A nanobody against a universal stress protein

An arginine on a strand of the target, a universal stress protein from Actinomycetota, lies against an arginine of the nanobody binder, an unusual meeting of like charges. All structures here are computed, and the outcomes are predictions drawn from them rather than measurements.

Target sequence: MAAQPKNIIVGFDGSQGAQRALHAAAHLIGYGSTLTVVSVDPNGVRTEPDVLAEARAWLLERLVTASYVRRAGDAANELVTVATELGADLLVVGRRSEDGEPAPGSVSAEVVRRAACNVLVVG

Starting nanobody: EVQLVESGGGLVQAGGSLGLSCSASGLIFSTSSMGWYRQAPGKQREFVARISFLGITNYADTVKGRFTISRDNAKNTVYLQMNSLKPEDTAVYYCSSQDLNFEEYWGQGTLVTVSS

Computed backbone of the complex, before any changes:
Amino acid sequence: MAAQPKNIIVGFDGSQGAQRALHAAAHLIGYGSTLTVVSVDPNGVRTEPDVLAEARAWLLERLVTASYVRRAGDAANELVTVATELGADLLVVGRRSEDGEPAPGSVSAEVVRRAACNVLVVG
Amino acid sequence: EVQLVESGGGLVQAGGSLGLSCSASGLIFSTSSMGWYRQAPGKQREFVARISFLGITNYADTVKGRFTISRDNAKNTVYLQMNSLKPEDTAVYYCSSQDLNFEEYWGQGTLVTVSS
């Protein structure tokens, strides 16, 4: 049986796809696992309110401890960078619920192409 | 107490260059991700550049090819070299840091004015 992921990163932008990704990531946590929730501010602009507050509230209700990282810039670049920085085992991202395949150039497609770790795309 | 102190701001003509530096204290610099943001009057603070503790750099599209971020761990200093400056680059530039616990720290900012 494959080893349980120890260091899990999930991208979160508050969308329905990101919520499904967050929920999936929370279910994968086991003893000794860490979860890091990463948001990337769109267009490089720091906006309010911080979408991580939503993720924080959801995980708190379920007694899940996580780290929260707010970045800005290109979402795929920043997610891959954080995964590299933390030595992630698994990077979890969502996609739009409309089809089964990531669109070319989408965040999920770029992350799958570029990440050095396993990627779970949650539909 | 974490302190980030920017320097090097000033008035420069369009097409010119300017180097910013940010000295950090009260943190473990070698494991901190360092960055620069900027804020023009009446606008929201926006990302400029970041350099991770592993040396990975990321730039805003508006500055790619013109700005370079670098770090000197021996001096606890991060730099922003700004070339081919445009009036649109006029802003207060803020140094930022993020430690291994993902705590963010900010400097007080340094003003860069690019005259046309």

Numbering runs sequentially along each chain, without an antibody scheme. The paired arginines are target Arg71 and binder Arg50. Every substitution is in the binder, and each variant is built from and compared with the running best, initially the starting nanobody.

Problem: What happens on changing arginine 50 to tryptophan and phenylalanine 53 to arginine, both in CDR2?

Solution: The model finds binding far less likely and cannot place the variant confidently. Arg50 forms a salt bridge with target Glu78, which neutral tryptophan cannot replace, while Phe53 packs against target Glu85. Either substitution could be responsible.

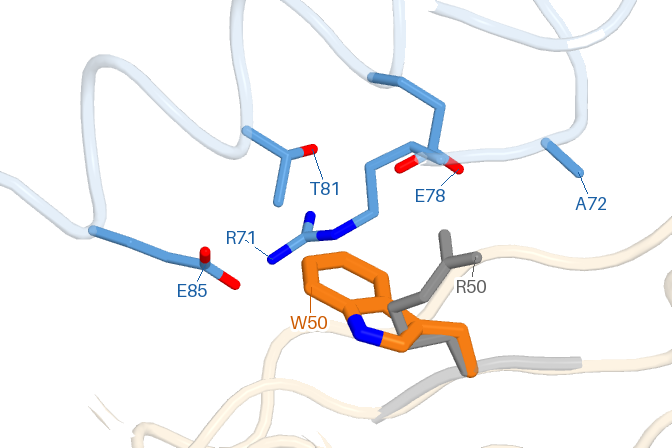
Arginine 50 to tryptophan, overlaid on the earlier pose near target Arg71 and Glu78, with the old side chain gray, the new orange and target residues blue. Only one of the repeated predictions is pictured each time, with dashes for its possible hydrogen bonds; a bond that most other predictions lack is treated as absent in the text.

Problem: What about serine 33 to tyrosine, in CDR1, with arginine 50 to glutamate?

Solution: A large predicted loss follows, with no reliable pose. Glutamate might complement target Arg71, but it would also face the negative Glu78. Ser33 only grazes target Arg71 and Glu85, and tyrosine may crowd them.

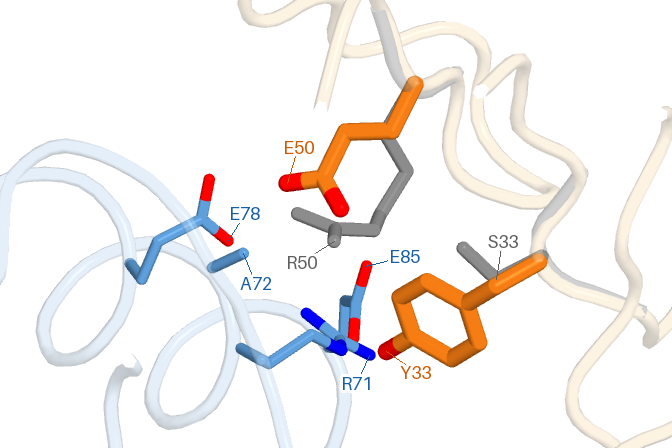
Arginine 50 to glutamate and serine 33 to tyrosine, overlaid on the earlier pose by target Arg71, Glu78 and Glu85.

Problem: How does serine 33 to histidine fare alongside glutamate 104 to tryptophan, in CDR3?

Solution: This variant is much less likely to bind, by the model, and its placement is uncertain. Tryptophan gives up the charge behind Glu104's salt bridge to target Arg46, and histidine adds bulk at position 33.

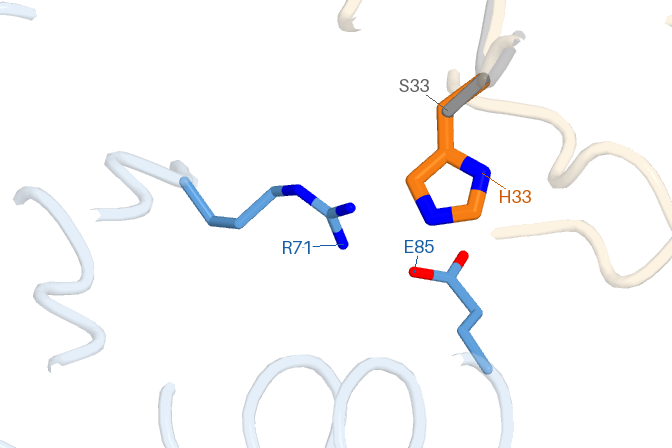
Serine 33 to histidine, overlaid on the earlier pose beside target Arg71 and Glu85.

Problem: What comes of threonine 57 to lysine, in CDR2, and phenylalanine 102 to glycine, in CDR3?

Solution: The predicted gain is large, and this variant becomes the running best. Phe102 packs against target Thr36, Ser67, Val69 and Leu86, whereas glycine merely brushes Tyr68 and Val69. Neither residue at position 57 steadily touches the target. Lost packing does not explain a gain; perhaps glycine lets CDR3 settle more comfortably, though lysine may contribute too.

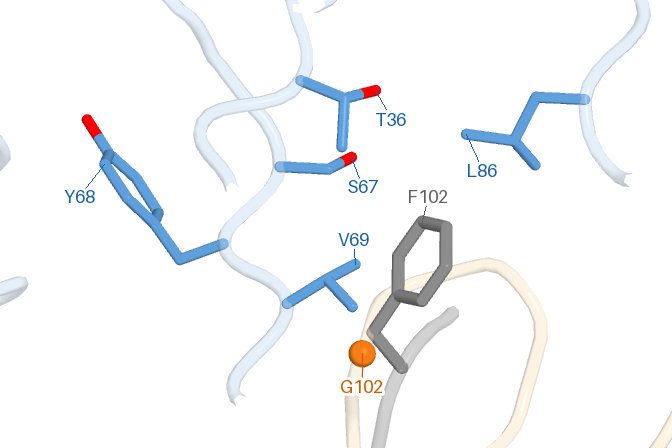
Phenylalanine 102 to glycine, with target Thr36, Ser67, Tyr68, Val69 and Leu86.

Problem: Within CDR3, what follows from glutamine 98 to tyrosine and asparagine 101 to serine?

Solution: Modelled binding becomes far less likely, and no dependable pose emerges. In the running best, Gln98 hydrogen-bonds to target Arg71 and the backbone of Arg70, a geometry tyrosine may be too large to copy. Asn101 only skims target Ser67 and Tyr68.

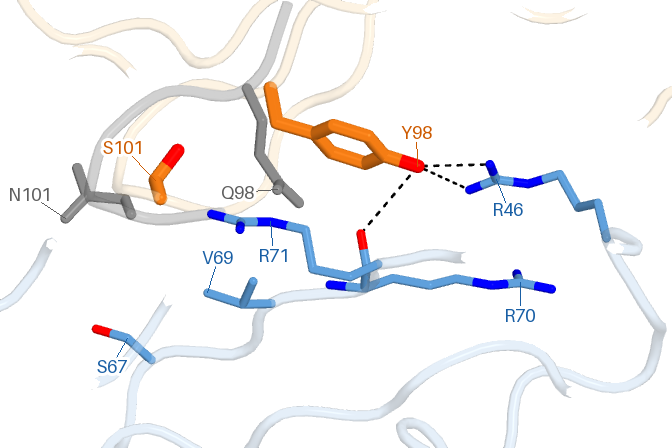
Glutamine 98 to tyrosine and asparagine 101 to serine, near target Ser67, Arg70 and Arg71.

Problem: What if arginine 50 to tryptophan is paired with leucine 100 to threonine, in CDR3?

Solution: The result is a steep predicted loss, without a trustworthy pose. Besides pairing with target Glu78, Arg50 now hydrogen-bonds to the backbone of Ala72, while Leu100 is in only light contact with target Leu86. Losing the arginine seems the likelier cause.

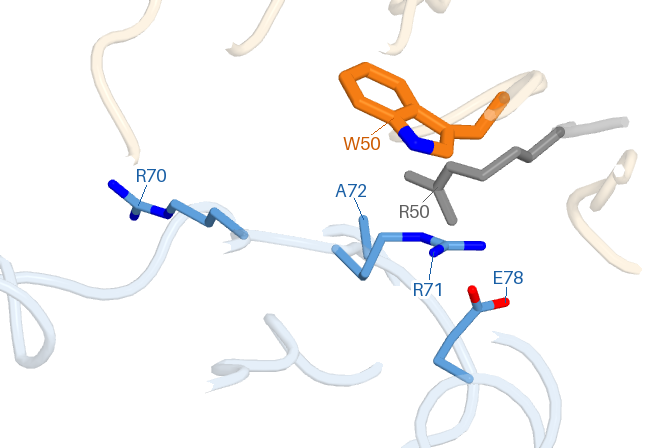
Arginine 50 to tryptophan, among target Arg71, Ala72 and Glu78.

Problem: How does the model judge asparagine 58 to arginine, in CDR2, with glutamine 98 to glutamate?

Solution: It finds the variant much less likely to bind and leaves its position unresolved. Asn58 hydrogen-bonds to Glu78 and Thr81 on the target's helix, and arginine may overreach them. Glutamate keeps Gln98's shape but cannot donate a side-chain hydrogen bond, which the target's Arg70 backbone may require.

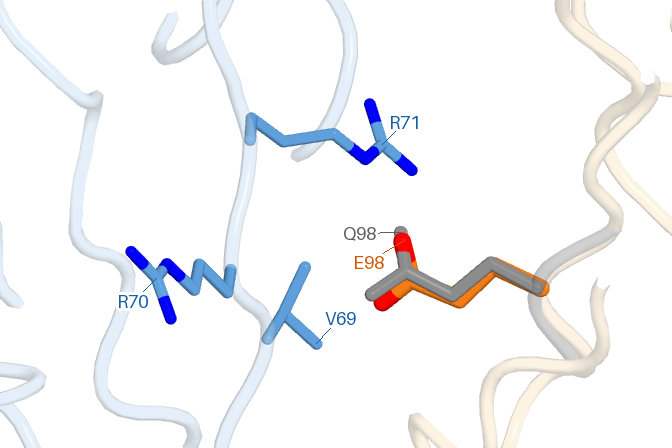
Glutamine 98 to glutamate, overlaid on the earlier pose by target Val69, Arg70 and Arg71.

Problem: In CDR2, what is the effect of phenylalanine 53 to tyrosine and leucine 54 to serine?

Solution: Predicted binding drops sharply, leaving no firm pose. Phe53 and Leu54 rest against target Glu85 and Thr84, respectively. Both replacements are more polar and serine is smaller, so the helix may lose useful nonpolar cover.

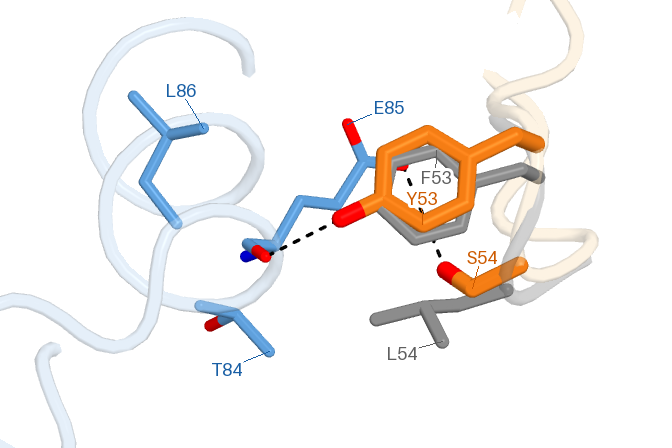
Phenylalanine 53 to tyrosine and leucine 54 to serine, beside target Thr84, Glu85 and Leu86.

Problem: And serine 52 to tyrosine with isoleucine 56 to phenylalanine, in the same loop?

Solution: Binding is far less likely, by the model, which settles on no clear arrangement. Ser52 already sits against target Glu85, and Ile56 against Thr81 and Thr84. Aromatic rings may not fit such close quarters.

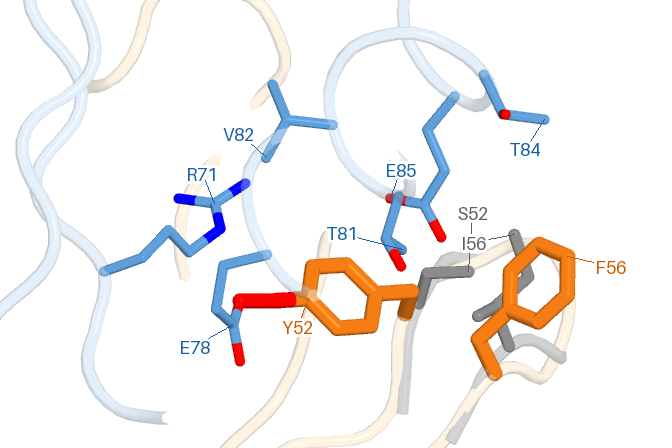
Serine 52 to tyrosine and isoleucine 56 to phenylalanine, near target Thr81, Thr84 and Glu85.

Problem: What does phenylalanine 53 to tyrosine do together with asparagine 58 to glutamine?

Solution: The pair brings a large predicted loss and an uncertain pose. Glutamine retains the amide, but its extra carbon could misalign the hydrogen bonds to target Glu78 and Thr81. The added hydroxyl near target Glu85 is also suspect, since both variants with Tyr53 fare poorly.

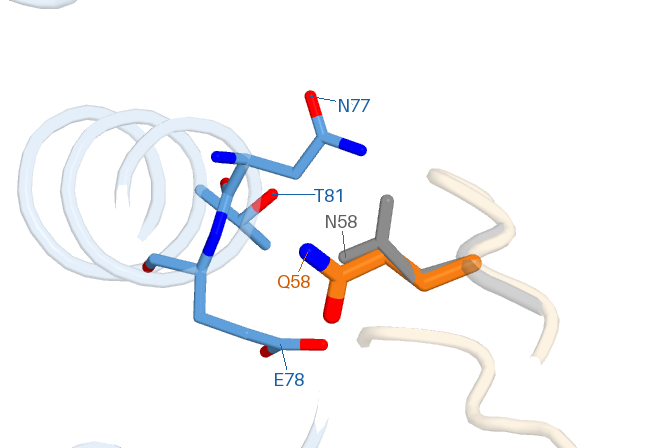
Asparagine 58 to glutamine, overlaid on the earlier pose near target Asn77, Glu78 and Thr81.

Problem: What results from glycine 55 to aspartate, in CDR2, and aspartate 99 to asparagine, in CDR3?

Solution: The variant is more likely to bind, by the model, and takes over as the running best. Neither position holds a steady target contact before or after, but binder Leu100 now packs against target Leu86. The benefit may come indirectly through loop shape, and neither substitution can be credited alone.

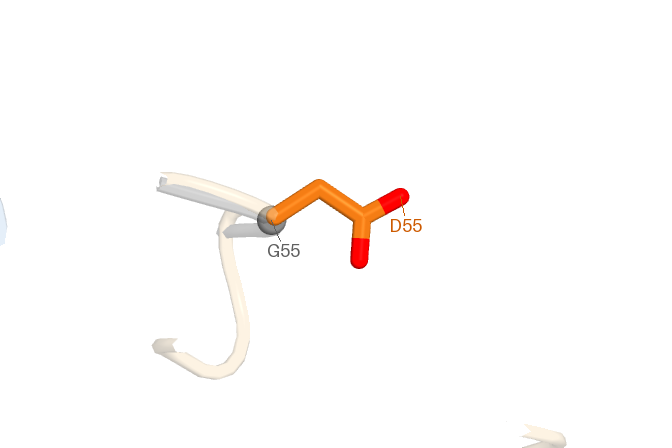
Glycine 55 to aspartate, with no target residue near enough to be drawn.

Problem: Where do asparagine 58 to tyrosine and glycine 102 to methionine lead?

Solution: They lead to a heavy predicted loss, with the binder's position in doubt. Tyrosine probably cannot reproduce Asn58's short hydrogen bonds to target Glu78 and Thr81, and methionine adds bulk near target Val69.

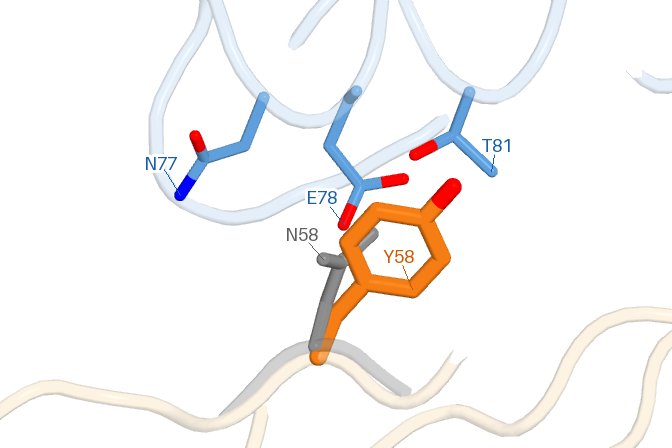
Asparagine 58 to tyrosine, overlaid on the earlier pose by target Asn77, Glu78 and Thr81.

Problem: What happens with aspartate 55 to glycine and glycine 102 to phenylalanine, both reversions?

Solution: The model rates binding as much less likely. Phe102 regains its packing against target Thr36, Ser67, Val69 and Leu86, and binder Ser33 gains a hydrogen bond to target Glu85, but Leu100 no longer packs against Leu86. Position 55 still has no steady contact. The ring may displace Leu100, although the two reversions are not separated. More contact need not mean better predicted binding.

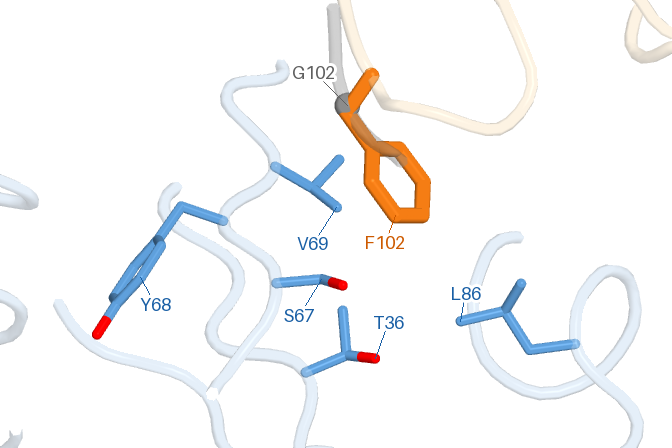
Glycine 102 to phenylalanine, with target Thr36, Ser67, Tyr68, Val69 and Leu86.

Problem: How about serine 33 to lysine and asparagine 58 to histidine?

Solution: This is a large predicted loss, and the pose is unreliable. Lysine could reach target Glu85 but would bring positive charge near Arg71. Histidine, like the other replacements for Asn58, may be too big for its place at target Glu78 and Thr81.

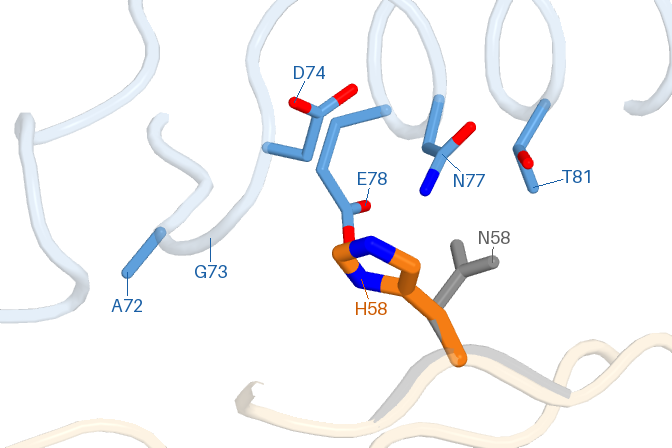
Asparagine 58 to histidine, overlaid on the earlier pose near target Asn77, Glu78 and Thr81.

Problem: In CDR3, what comes of asparagine 101 to threonine and glutamate 104 to aspartate?

Solution: Binding is predicted to be far less likely, with no convincing pose. Aspartate keeps the charge but may fall short of target Arg46. Threonine's branching could also disturb the loop beside target Ser67 and Tyr68.

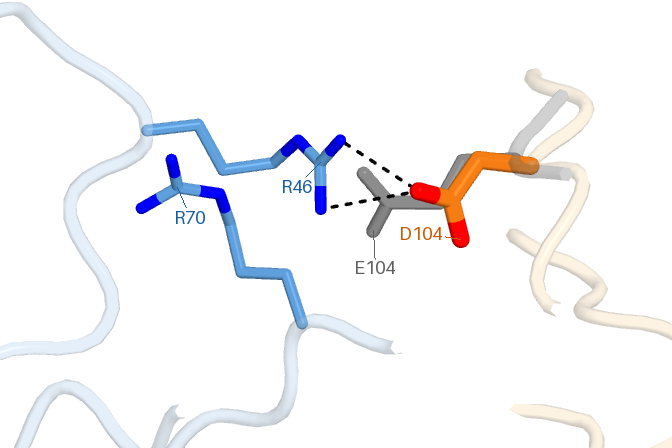
Glutamate 104 to aspartate, with target Arg46 and Arg70.

Problem: And asparagine 101 to aspartate with glutamate 104 to glutamine?

Solution: The model again gives a large loss and cannot fix the binder's position. Glutamine keeps the length but lacks the charge for a salt bridge with target Arg46. Position 104 may need both, though the new charge at 101 could also matter.

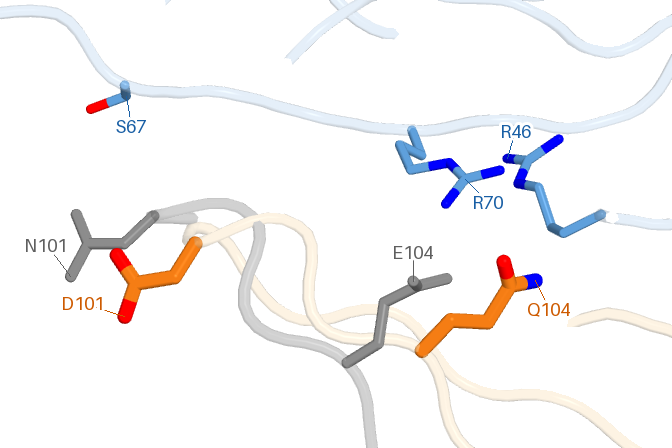
Glutamate 104 to glutamine and asparagine 101 to aspartate, near target Arg46, Ser67 and Arg70.

Problem: What is the outcome of arginine 50 to glutamate and leucine 54 to glutamate?

Solution: The variant is far less likely to bind, by the model, and finds no assured pose. Arg50's salt bridge and Leu54's nonpolar contact with target Thr84 give way to acids, which the helix bearing target Glu78 and Glu85 plausibly repels.

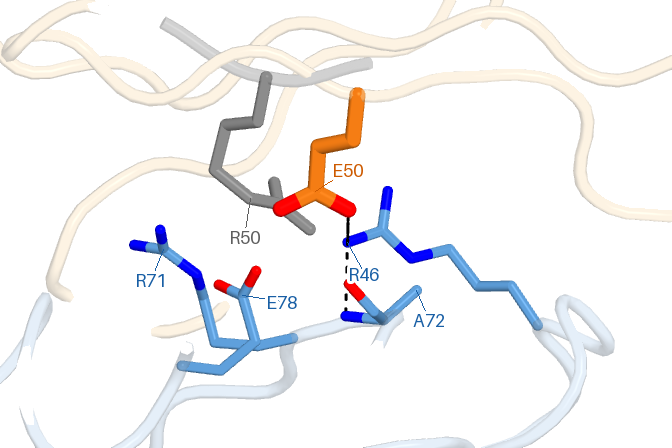
Arginine 50 to glutamate, near target Arg71, Ala72 and Glu78.

The best design overall carries threonine 57 to lysine, phenylalanine 102 to glycine, glycine 55 to aspartate and aspartate 99 to asparagine. It is far more likely to bind than the starting nanobody, by the model, and its interface is predicted with confidence.

Final nanobody: EVQLVESGGGLVQAGGSLGLSCSASGLIFSTSSMGWYRQAPGKQREFVARISFLDIKNYADTVKGRFTISRDNAKNTVYLQMNSLKPEDTAVYYCSSQNLNGEEYWGQGTLVTVSS

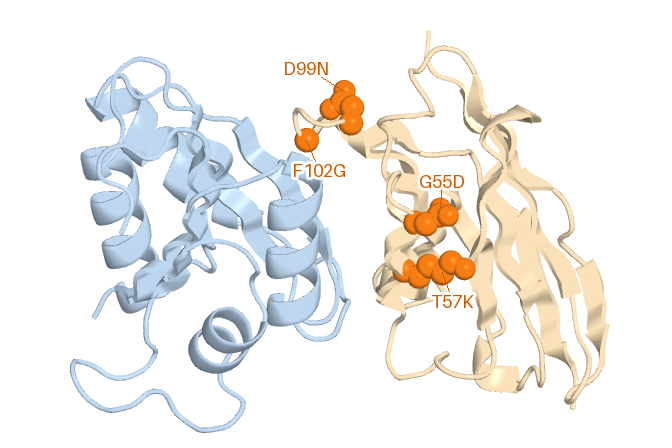
The final complex, with the target pale blue, the binder pale orange and the changed side chains as orange spheres.

What does this target want? Because substitutions come in pairs, individual preferences remain inferences. Along the target's helix, the predictions favor arginine at binder position 50 to pair with Glu78, despite nearby Arg71, and a short amide at 58 for Glu78 and Thr81. They favor a small Ser52 and nonpolar Phe53, Leu54 and Ile56 over target Thr81, Thr84 and Glu85, with Leu100 against Leu86.

The target's strand suits a neutral amide at binder position 98, and its Arg46 a full-length glutamate at 104. The binder's framework residues Tyr37, Gln44, Arg45, Phe47 and Trp106, never varied here, hold the target's loop from Gly44 to Arg46, partly through backbone hydrogen bonds.

The predictions favor keeping these contacts and avoiding bulk at binder positions 33, 52, 58 and 102, or acids in place of Arg50 and Leu54. The modelled gains come from making position 102 small and changing loop residues that have no steady contact with the target.